A glutamate stands out on one strand of the gliding motility lipoprotein GldD, where an 82-residue minibinder meets it with both hydrogen bonds and a salt bridge. Every structure and outcome here is computed, and no binding has been measured.

Target sequence: MKYYFFILFLVLAISSCSTSEDYAPKPRGYFRIEFPKKSYQLFTNQTPYSFEYPKYAKMYLDSANGNQPNWYNLTFPQFNARLHISYYPINSKQEFDKLVEDSRKLAFKHTVKATGIDEGLIKIPENKVYGIFYTIEGNTASSSQFLLTDSTKHFLRASLYFNEKPKEDSIQPIIKFIKTDIDRMIKTLKWSNN

Starting binder: MSLGEVQEELERARSPDEVLRRIARVLRDPGSERVLRSALSALLSQSPPEVIEYFRRRFPEAARKDSKEAFIDAIVEEIARR

Modelled complex:
């Protein structure tokens, strides 16, 4: 009798996983790209922020811009992509205003036409997380940029880069897949006072 | 004003005309103009076309700008001059 729960649980897990996966057709243009299953883990490394990120991705300290604490690359090896994370402590109202303006200028720098950029508001008051998400369309250096801030202490900027651009027909499904991970990061982001 | 405060102020508007009044209210706070430009740009990006057309009719010089960034900047500058 003691093995019936184990056997029943195993059968239910197999049936549920198999049924759900088989029912959702995959786009035809992606046969050469395997999309990993979504599973998340917590990033907390004595940084002034924490968030959840996918187990298939890796967090590396960014040393390319000198000794910048709390700057990271969230690397997506299967997609040859990374989310570059910049962190700025806010020391004054003027500094905050400049950081917001710089983020806007950076986003619009990659498009000459307004129709090539979409903007969304980010509002998670319970975590004091506010921001703007920029989606930049076309053949640009970065397709997704965003800022997150509490307007008083913490300012985080992130940009999605591809190390070697996939062809246009292949890049959109990858961006959509990564966007789910970015949404999870944003929804779970918490500030901390180090 | 914080980014969250500007976002909430603008989101309370129930008409395009009320958005204009709330922009003017935000601009009374010194140093909120840069945050306002970013929040307004995102709000209009998510707005129905009739809201965009209201702003184009109300600010014809801004409507002649050839980018979204310049359009937003021109609107804010004109309201701030008053």
């Amino acid at each position: 009798m003691k093995y019936y729960f184990f056997i029943l649980f195993l059968v239910l897990a197999i049936s549920s996983c198999s049924t759900s996966e088989d029912y959702a057709p995959k786009p035809r243009g992606y046969f050469r790209i395997e999309f990993p299953k979504k599973s998340y883990q917590l990033f907390t490394n004595q940084t002034p922020y924490s968030f959840e990120y996918p187990k298939y991705a890796k967090m590396y300290l960014d040393s390319a811009n000198g000794n910048q604490p709390n700057w990271y690359n969230l690397t997506f090896p299967q997609f040859n992509a990374r989310l570059h994370i910049s962190y700025y402590p806010i020391n004054s109202k003027q500094e905050f205003d400049k950081l917001v303006e710089d983020s806007r200028k950076l986003a619009f720098k990659h498009t000459v036409k307004a129709t090539g950029i979409d903007e969304g508001l980010i509002k998670i008051p319970e975590n004091k997380v506010y921001g703007i998400f920029y989606t930049i369309e076309g053949n640009t250096a970065s397709s997704s940029q965003f800022l997150l801030t509490d307007s008083t202490k913490h300012f985080l900027r992130a940009s999605l880069y591809f190390n070697e651009k996939p062809k246009e027909d292949s890049i959109q499904p990858i961006i959509k897949f990564i966007k789910t991970d970015i949404d999870r990061m944003i929804k779970t982001l918490k500030w901390s006072n180090n | 004003m914080s980014l969250g405060e500007v976002q909430e102020e603008l989101e309370r508007a129930r008409s395009p005309d009320e958005v204009l009044r709330r922009i003017a209210r935000v601009l009374r706070d010194p140093g909120s103009e840069r945050v306002l430009r970013s929040a307004l740009s995102a709000l209009l990006s998510q707005s129905p076309p009739e809201v965009i057309e209201y702003f184009r009719r109300r600010f014809p010089e801004a409507a002649r700008k050839d980018s979204k960034e310049a359009f937003i900047d021109a609107i804010v500058e004109e309201i701030a001059r008053r």

That glutamate is target Glu119, and its partners are binder Ser41, Ser45 and Lys68. Binder helix 1 lies against the target's strands, while helices 3 and 6 also reach a helical stretch from target Lys93 to Phe108. Each variant is made from, and compared with, the working design: the best so far, initially the starting binder.

## Variant 1: position 37

Problem: Arg37, in binder helix 3, only grazes target Arg104. Is Arg37→Tyr likely to strengthen binding?

Solution: No, it is predicted to weaken binding greatly. The variant cannot be placed reliably on the target, a result that arginine's faint contact does not explain. Arg37 stays.

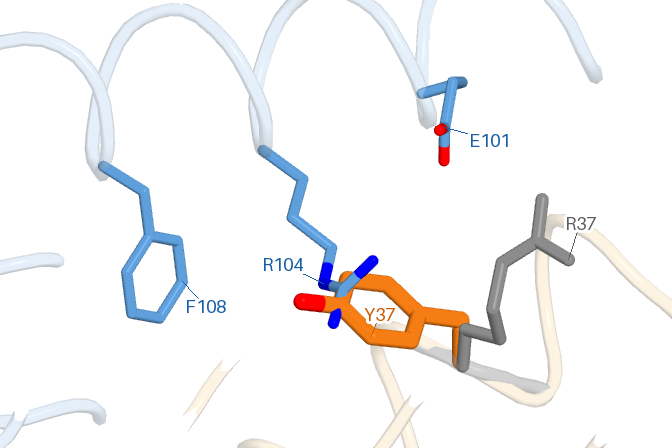
Arg37→Tyr laid onto the earlier design's pose, with the old side chain gray, the new one orange, and target Glu101, Arg104 and Phe108 blue. Only one of the repeated predictions is pictured each time, with dashes for its possible hydrogen bonds; the description keeps to bonds found in a majority of the models.

## Variant 2: position 11

Problem: Glu11, in binder helix 1, forms a salt bridge with target Lys123. Is Glu11→Asp expected to be a gain-of-affinity substitution?

Solution: No, predicted affinity falls sharply, and no dependable complex emerges. Aspartate keeps the charge but is one methylene shorter, so it may meet the lysine at a less favorable angle or distance. Glu11 remains.

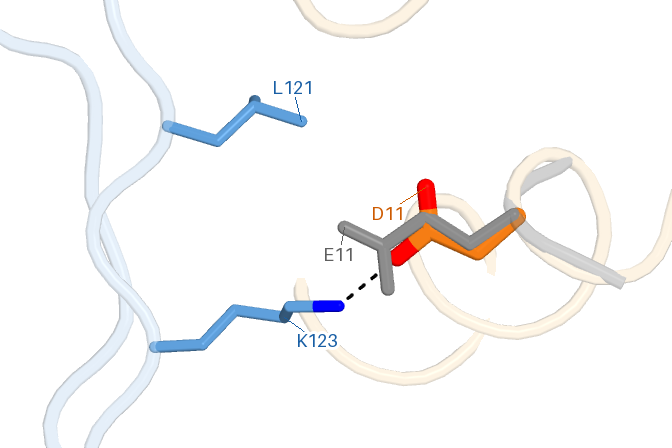
Glu11→Asp beside target Leu121 and Lys123.

## Variant 3: position 68

Problem: Lys68, in binder helix 6, rests against target Phe108 and Ala114 and forms a salt bridge with Glu119. Evaluate Lys68→Phe: is it predicted to be a better binder, a worse one, or equivalent?

Solution: A much worse binder in the prediction, with its placement left uncertain. Phenylalanine offers nonpolar surface but cannot pair with the glutamate, which probably contributes. Lys68 is retained.

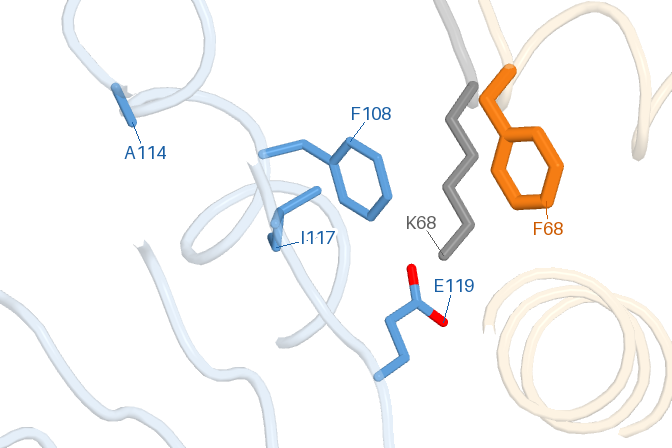
Lys68→Phe among target Phe108, Ala114, Ile117 and Glu119.

## Variant 4: position 66

Problem: Asp66 sits in a binder loop and makes no lasting contact with the target. Does Asp66→Ile compromise modelled binding relative to the working design?

Solution: Yes, modelled binding suffers severely, and no clear binding mode remains. Interface contacts do not account for this. Aspartate often stabilizes turns, so a branched, nonpolar replacement might disturb the binder's own shape. Asp66 stays.

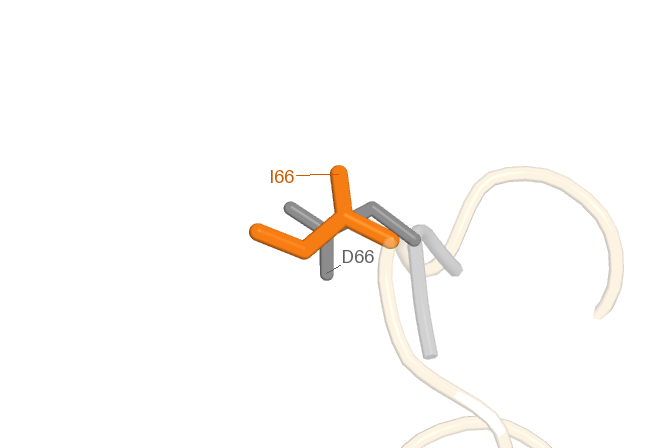
Asp66→Ile, with no target residue near enough to be drawn.

## Variant 5: position 73

Problem: Asp73, in binder helix 6, makes a salt bridge with target Arg104. How does the Asp73→Glu variant compare with the working design in predicted affinity?

Solution: It falls far short, and its position on the target is unresolved. Since the charge is unchanged, the added length may put the carboxylate out of register with the arginine. Asp73 is kept.

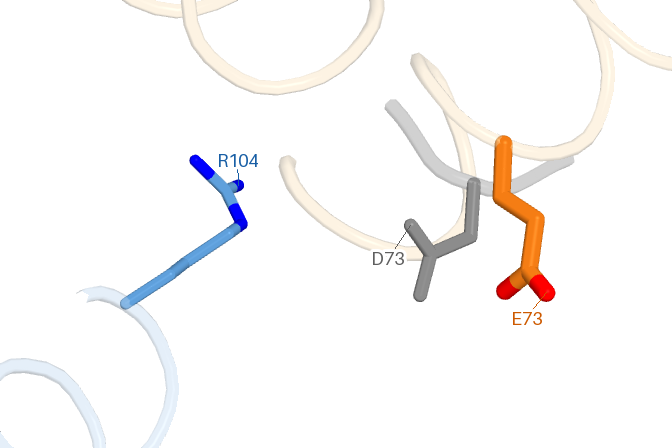
Asp73→Glu next to target Arg104.

## Variant 6: position 8

Problem: Glu8, in binder helix 1, just brushes target Lys123. Is Glu8→Asp likely to strengthen binding?

Solution: Yes, stronger binding is predicted. Asp8 forms a salt bridge with Lys123, the lysine that binder Glu11 also engages. The shorter, less flexible side chain probably holds its charge in a more useful place. Asp8 enters the working design.

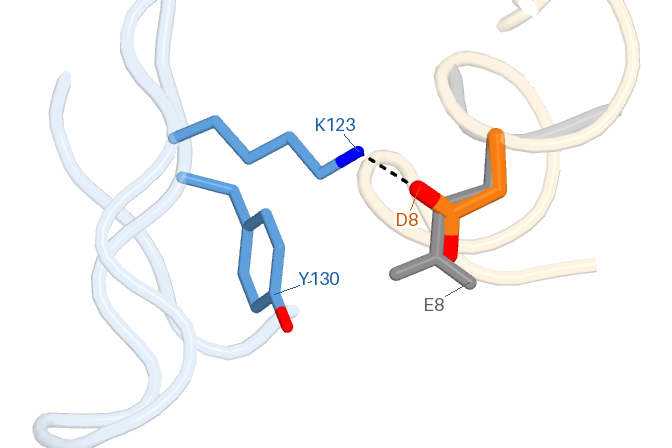
Glu8→Asp with target Lys123 and Tyr130.

## Variant 7: position 45

Problem: Ser45, in binder helix 3, sits against target Glu119 and hydrogen-bonds to its backbone. Is Ser45→Arg expected to bring a gain in affinity?

Solution: No, computed affinity drops steeply, and the variant finds no convincing fit. A serine that reaches the target's backbone lies very close to it, so arginine probably crowds the strand while giving up the hydroxyl's hydrogen bond. Ser45 remains.

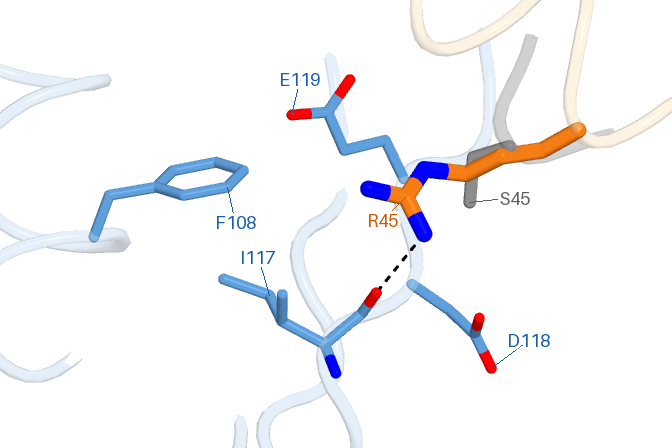
Ser45→Arg near target Phe108, Ile117, Asp118 and Glu119.

## Variant 8: position 69

Problem: Glu69, in binder helix 6, leans on target Phe108 and makes a backbone hydrogen bond to Arg104. Evaluate Glu69→Gly: is predicted binding better, worse, or equivalent?

Solution: Predicted binding is far worse. The backbone hydrogen bond survives, but the Phe108 contact disappears, as does the hydrogen bond from binder Gln7 to the backbone of target Gly131. Glycine probably leaves the aromatic ring less covered and may also loosen the helix. Glu69 stays.

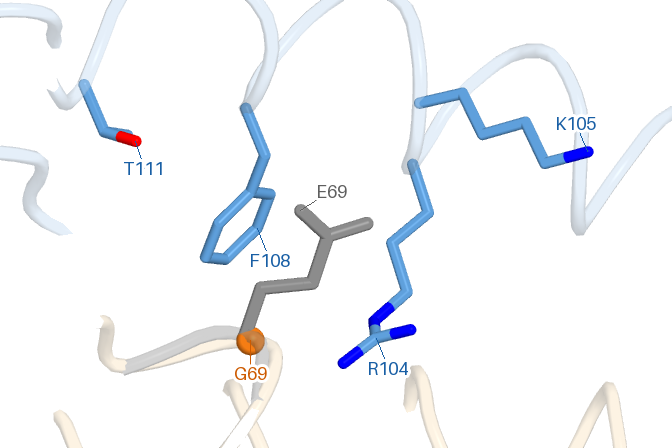
Glu69→Gly with target Arg104, Lys105, Phe108 and Thr111.

## Variant 9: position 31

Problem: Gly31, in a binder loop, has only glancing contact with target Lys93 and Asp97. Does Gly31→Arg compromise predicted binding relative to the working design?

Solution: Yes, and heavily. No trustworthy arrangement of the two proteins emerges, although Asp97 offers an opposite charge nearby. The loop may depend on glycine's small size or its freedom to adopt unusual backbone angles. Gly31 is retained.

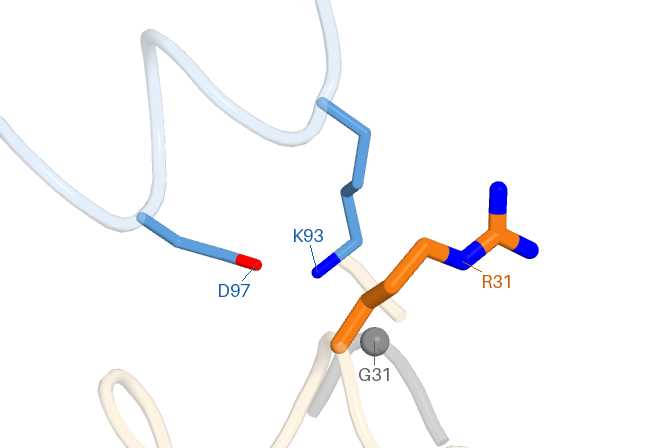
Gly31→Arg beside target Lys93 and Asp97.

## Variant 10: position 31

Problem: Binder Gly31 still skims target Lys93 and Asp97. How does the Gly31→Tyr variant compare with the working design in computed affinity?

Solution: It falls short by a wide margin. Tyr31 lies against target Lys93 and Gln94 and hydrogen-bonds to Gln94, while binder Gln46 loses touch with target Gly120. Taken with the arginine result, this suggests that bulk here strains the loop or shifts the binder, outweighing any new contacts. Gly31 stays.

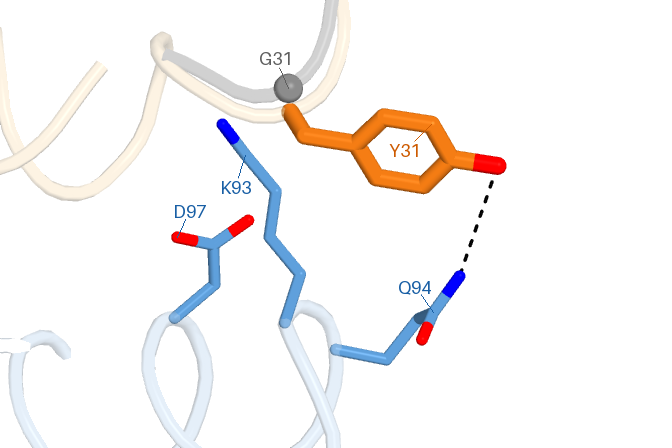
Gly31→Tyr with target Lys93, Gln94 and Asp97.

## Variant 11: position 42

Problem: Ala42, in binder helix 3, nestles against target Leu121. Is Ala42→Leu likely to strengthen binding?

Solution: No, much weaker binding is predicted. Leu42 touches target Glu119, Gly120 and Leu121, while binder Met1 gains a backbone hydrogen bond to target Lys93 and binder Val35 meets target Asp97. However, binder Leu3 and Gln46 part from target Tyr130 and Gly120, respectively, and binder Gln7 loses its hydrogen bond to target Gly131. Leucine seems to act as a wedge that displaces the binder. Ala42 is kept.

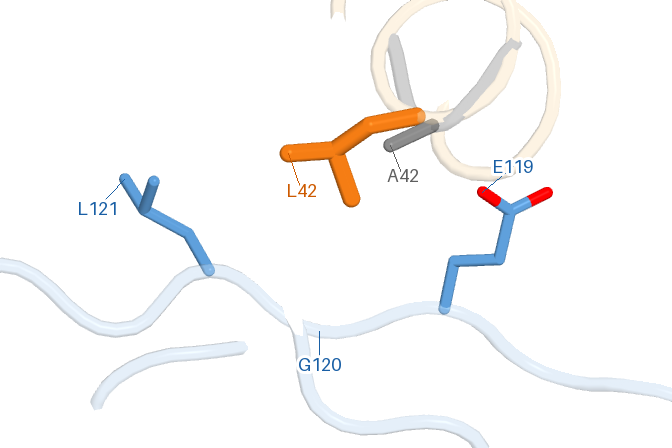
Ala42→Leu with target Glu119, Gly120 and Leu121, the old binder laid onto the new pose.

## Variant 12: position 34

Problem: Arg34, in binder helix 3, lies along target Asp97 and Glu101, forming a salt bridge with the latter. Is Arg34→Lys expected to be a gain-of-affinity substitution?

Solution: Yes, predicted affinity improves. Lys34 keeps the same packing and salt bridge, so the contacts alone do not explain the gain. Its compact charged tip may sit more easily on this acidic patch. Lys34 joins Asp8 in the working design.

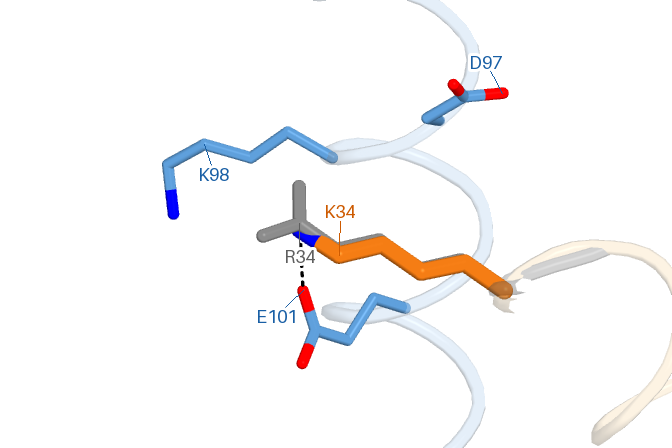
Arg34→Lys facing target Asp97, Lys98 and Glu101.

## Variant 13: position 11

Problem: With Asp8 and Lys34 now in the binder, its Glu11 still pairs with target Lys123. Evaluate Glu11→Asp in this setting: is modelled binding better, worse, or equivalent?

Solution: Modelled binding is again far worse. This time Asp11 does form the salt bridge, so a missing contact is not the explanation. Both results would fit a shorter side chain that can reach the lysine only at some cost in geometry. Glu11 remains.

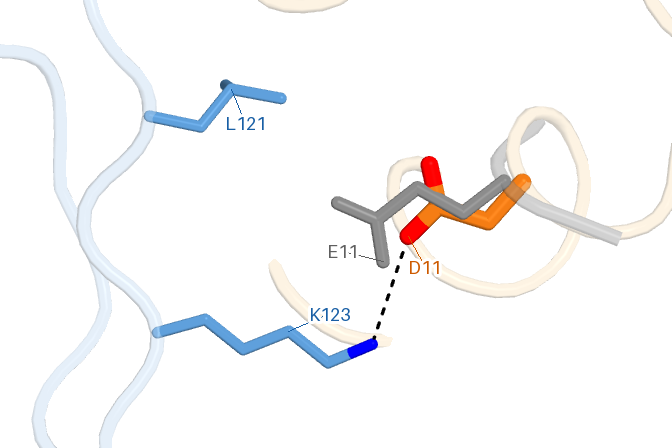
Glu11→Asp with target Leu121 and Lys123.

## Variant 14: position 7

Problem: Gln7, in binder helix 1, rests on target Leu121. Does Gln7→Leu compromise predicted binding relative to the working design?

Solution: No, it is a predicted improvement. Leu7 keeps the Leu121 contact and also lies against target Lys123, while binder Ala42 now reaches target Ile132. A nonpolar side chain probably better suits the surface formed by Leu121 and the lysine's hydrocarbon stem. Leu7 is carried forward.

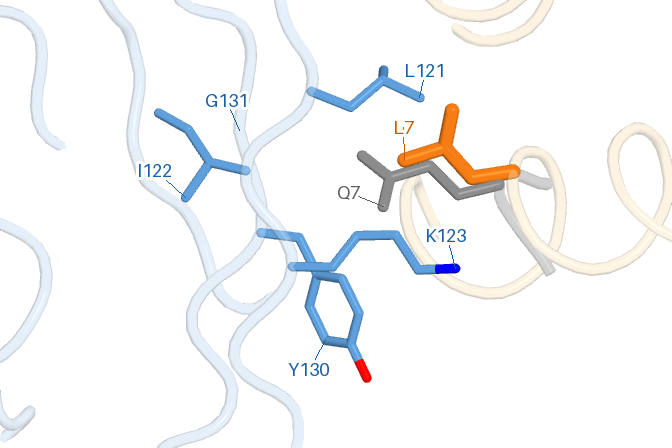
Gln7→Leu among target Leu121, Ile122, Lys123, Tyr130 and Gly131.

## Variant 15: position 68

Problem: Binder Lys68 touches target Phe108 and Ala114, hydrogen-bonds to the backbone of Ile117 and pairs with Glu119. How does the Lys68→Gly variant compare with the working design in predicted affinity?

Solution: It falls far below it, and Gly68 holds no persistent contact with the target. Since phenylalanine also fares badly here, the site appears to favor lysine's combination of a slender nonpolar stem and a positive tip. Lys68 stays.

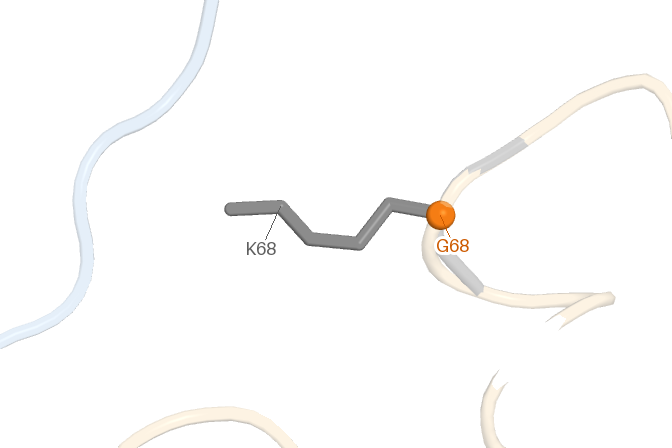
Lys68→Gly, with the old binder laid onto the new pose and no target residue near enough to be drawn.

## What the target wants

The best design overall carries Gln7→Leu + Glu8→Asp + Arg34→Lys. It is predicted to bind far better than the start, and its interface is modelled with confidence.

Final binder: MSLGEVLDELERARSPDEVLRRIARVLRDPGSEKVLRSALSALLSQSPPEVIEYFRRRFPEAARKDSKEAFIDAIVEEIARR

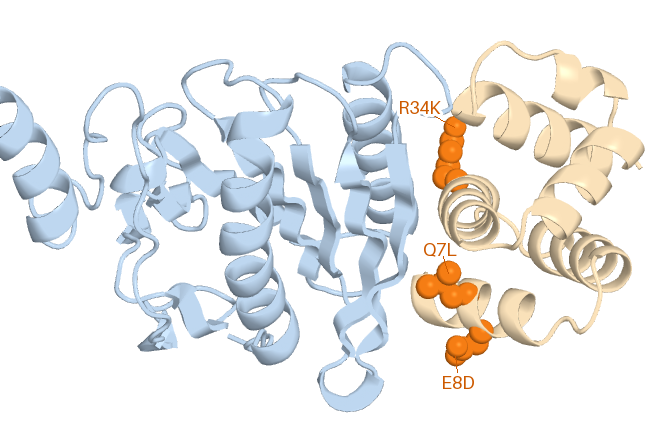
The whole final complex, with the target pale blue, the binder pale orange and the side chains that differ from the start as orange spheres.

Along the target's strands, the predictions favor nonpolar cover for Leu121, from leucine at binder position 7 and a small alanine at 42. They favor acids around target Lys123, specifically aspartate at 8 and glutamate at 11. At target Glu119, they favor a small hydrogen-bonding serine at 45 and lysine at 68.

On the target's helical side, they favor lysine at binder position 34 for Asp97 and Glu101, aspartate at 73 for Arg104, and a side chain at 69 that covers Phe108, as glutamate does. Binder Leu3, Val35, Ser41 and Gln46 also line the interface, but no variant tests them.

The predictions argue against bulk at binder positions 31, 42 and 45, glycine at 68 or 69, and phenylalanine at 68. They also favor keeping Arg37 and Asp66, although these make little or no contact with the target. Where charges pair, they favor matching side-chain length and shape as well as charge.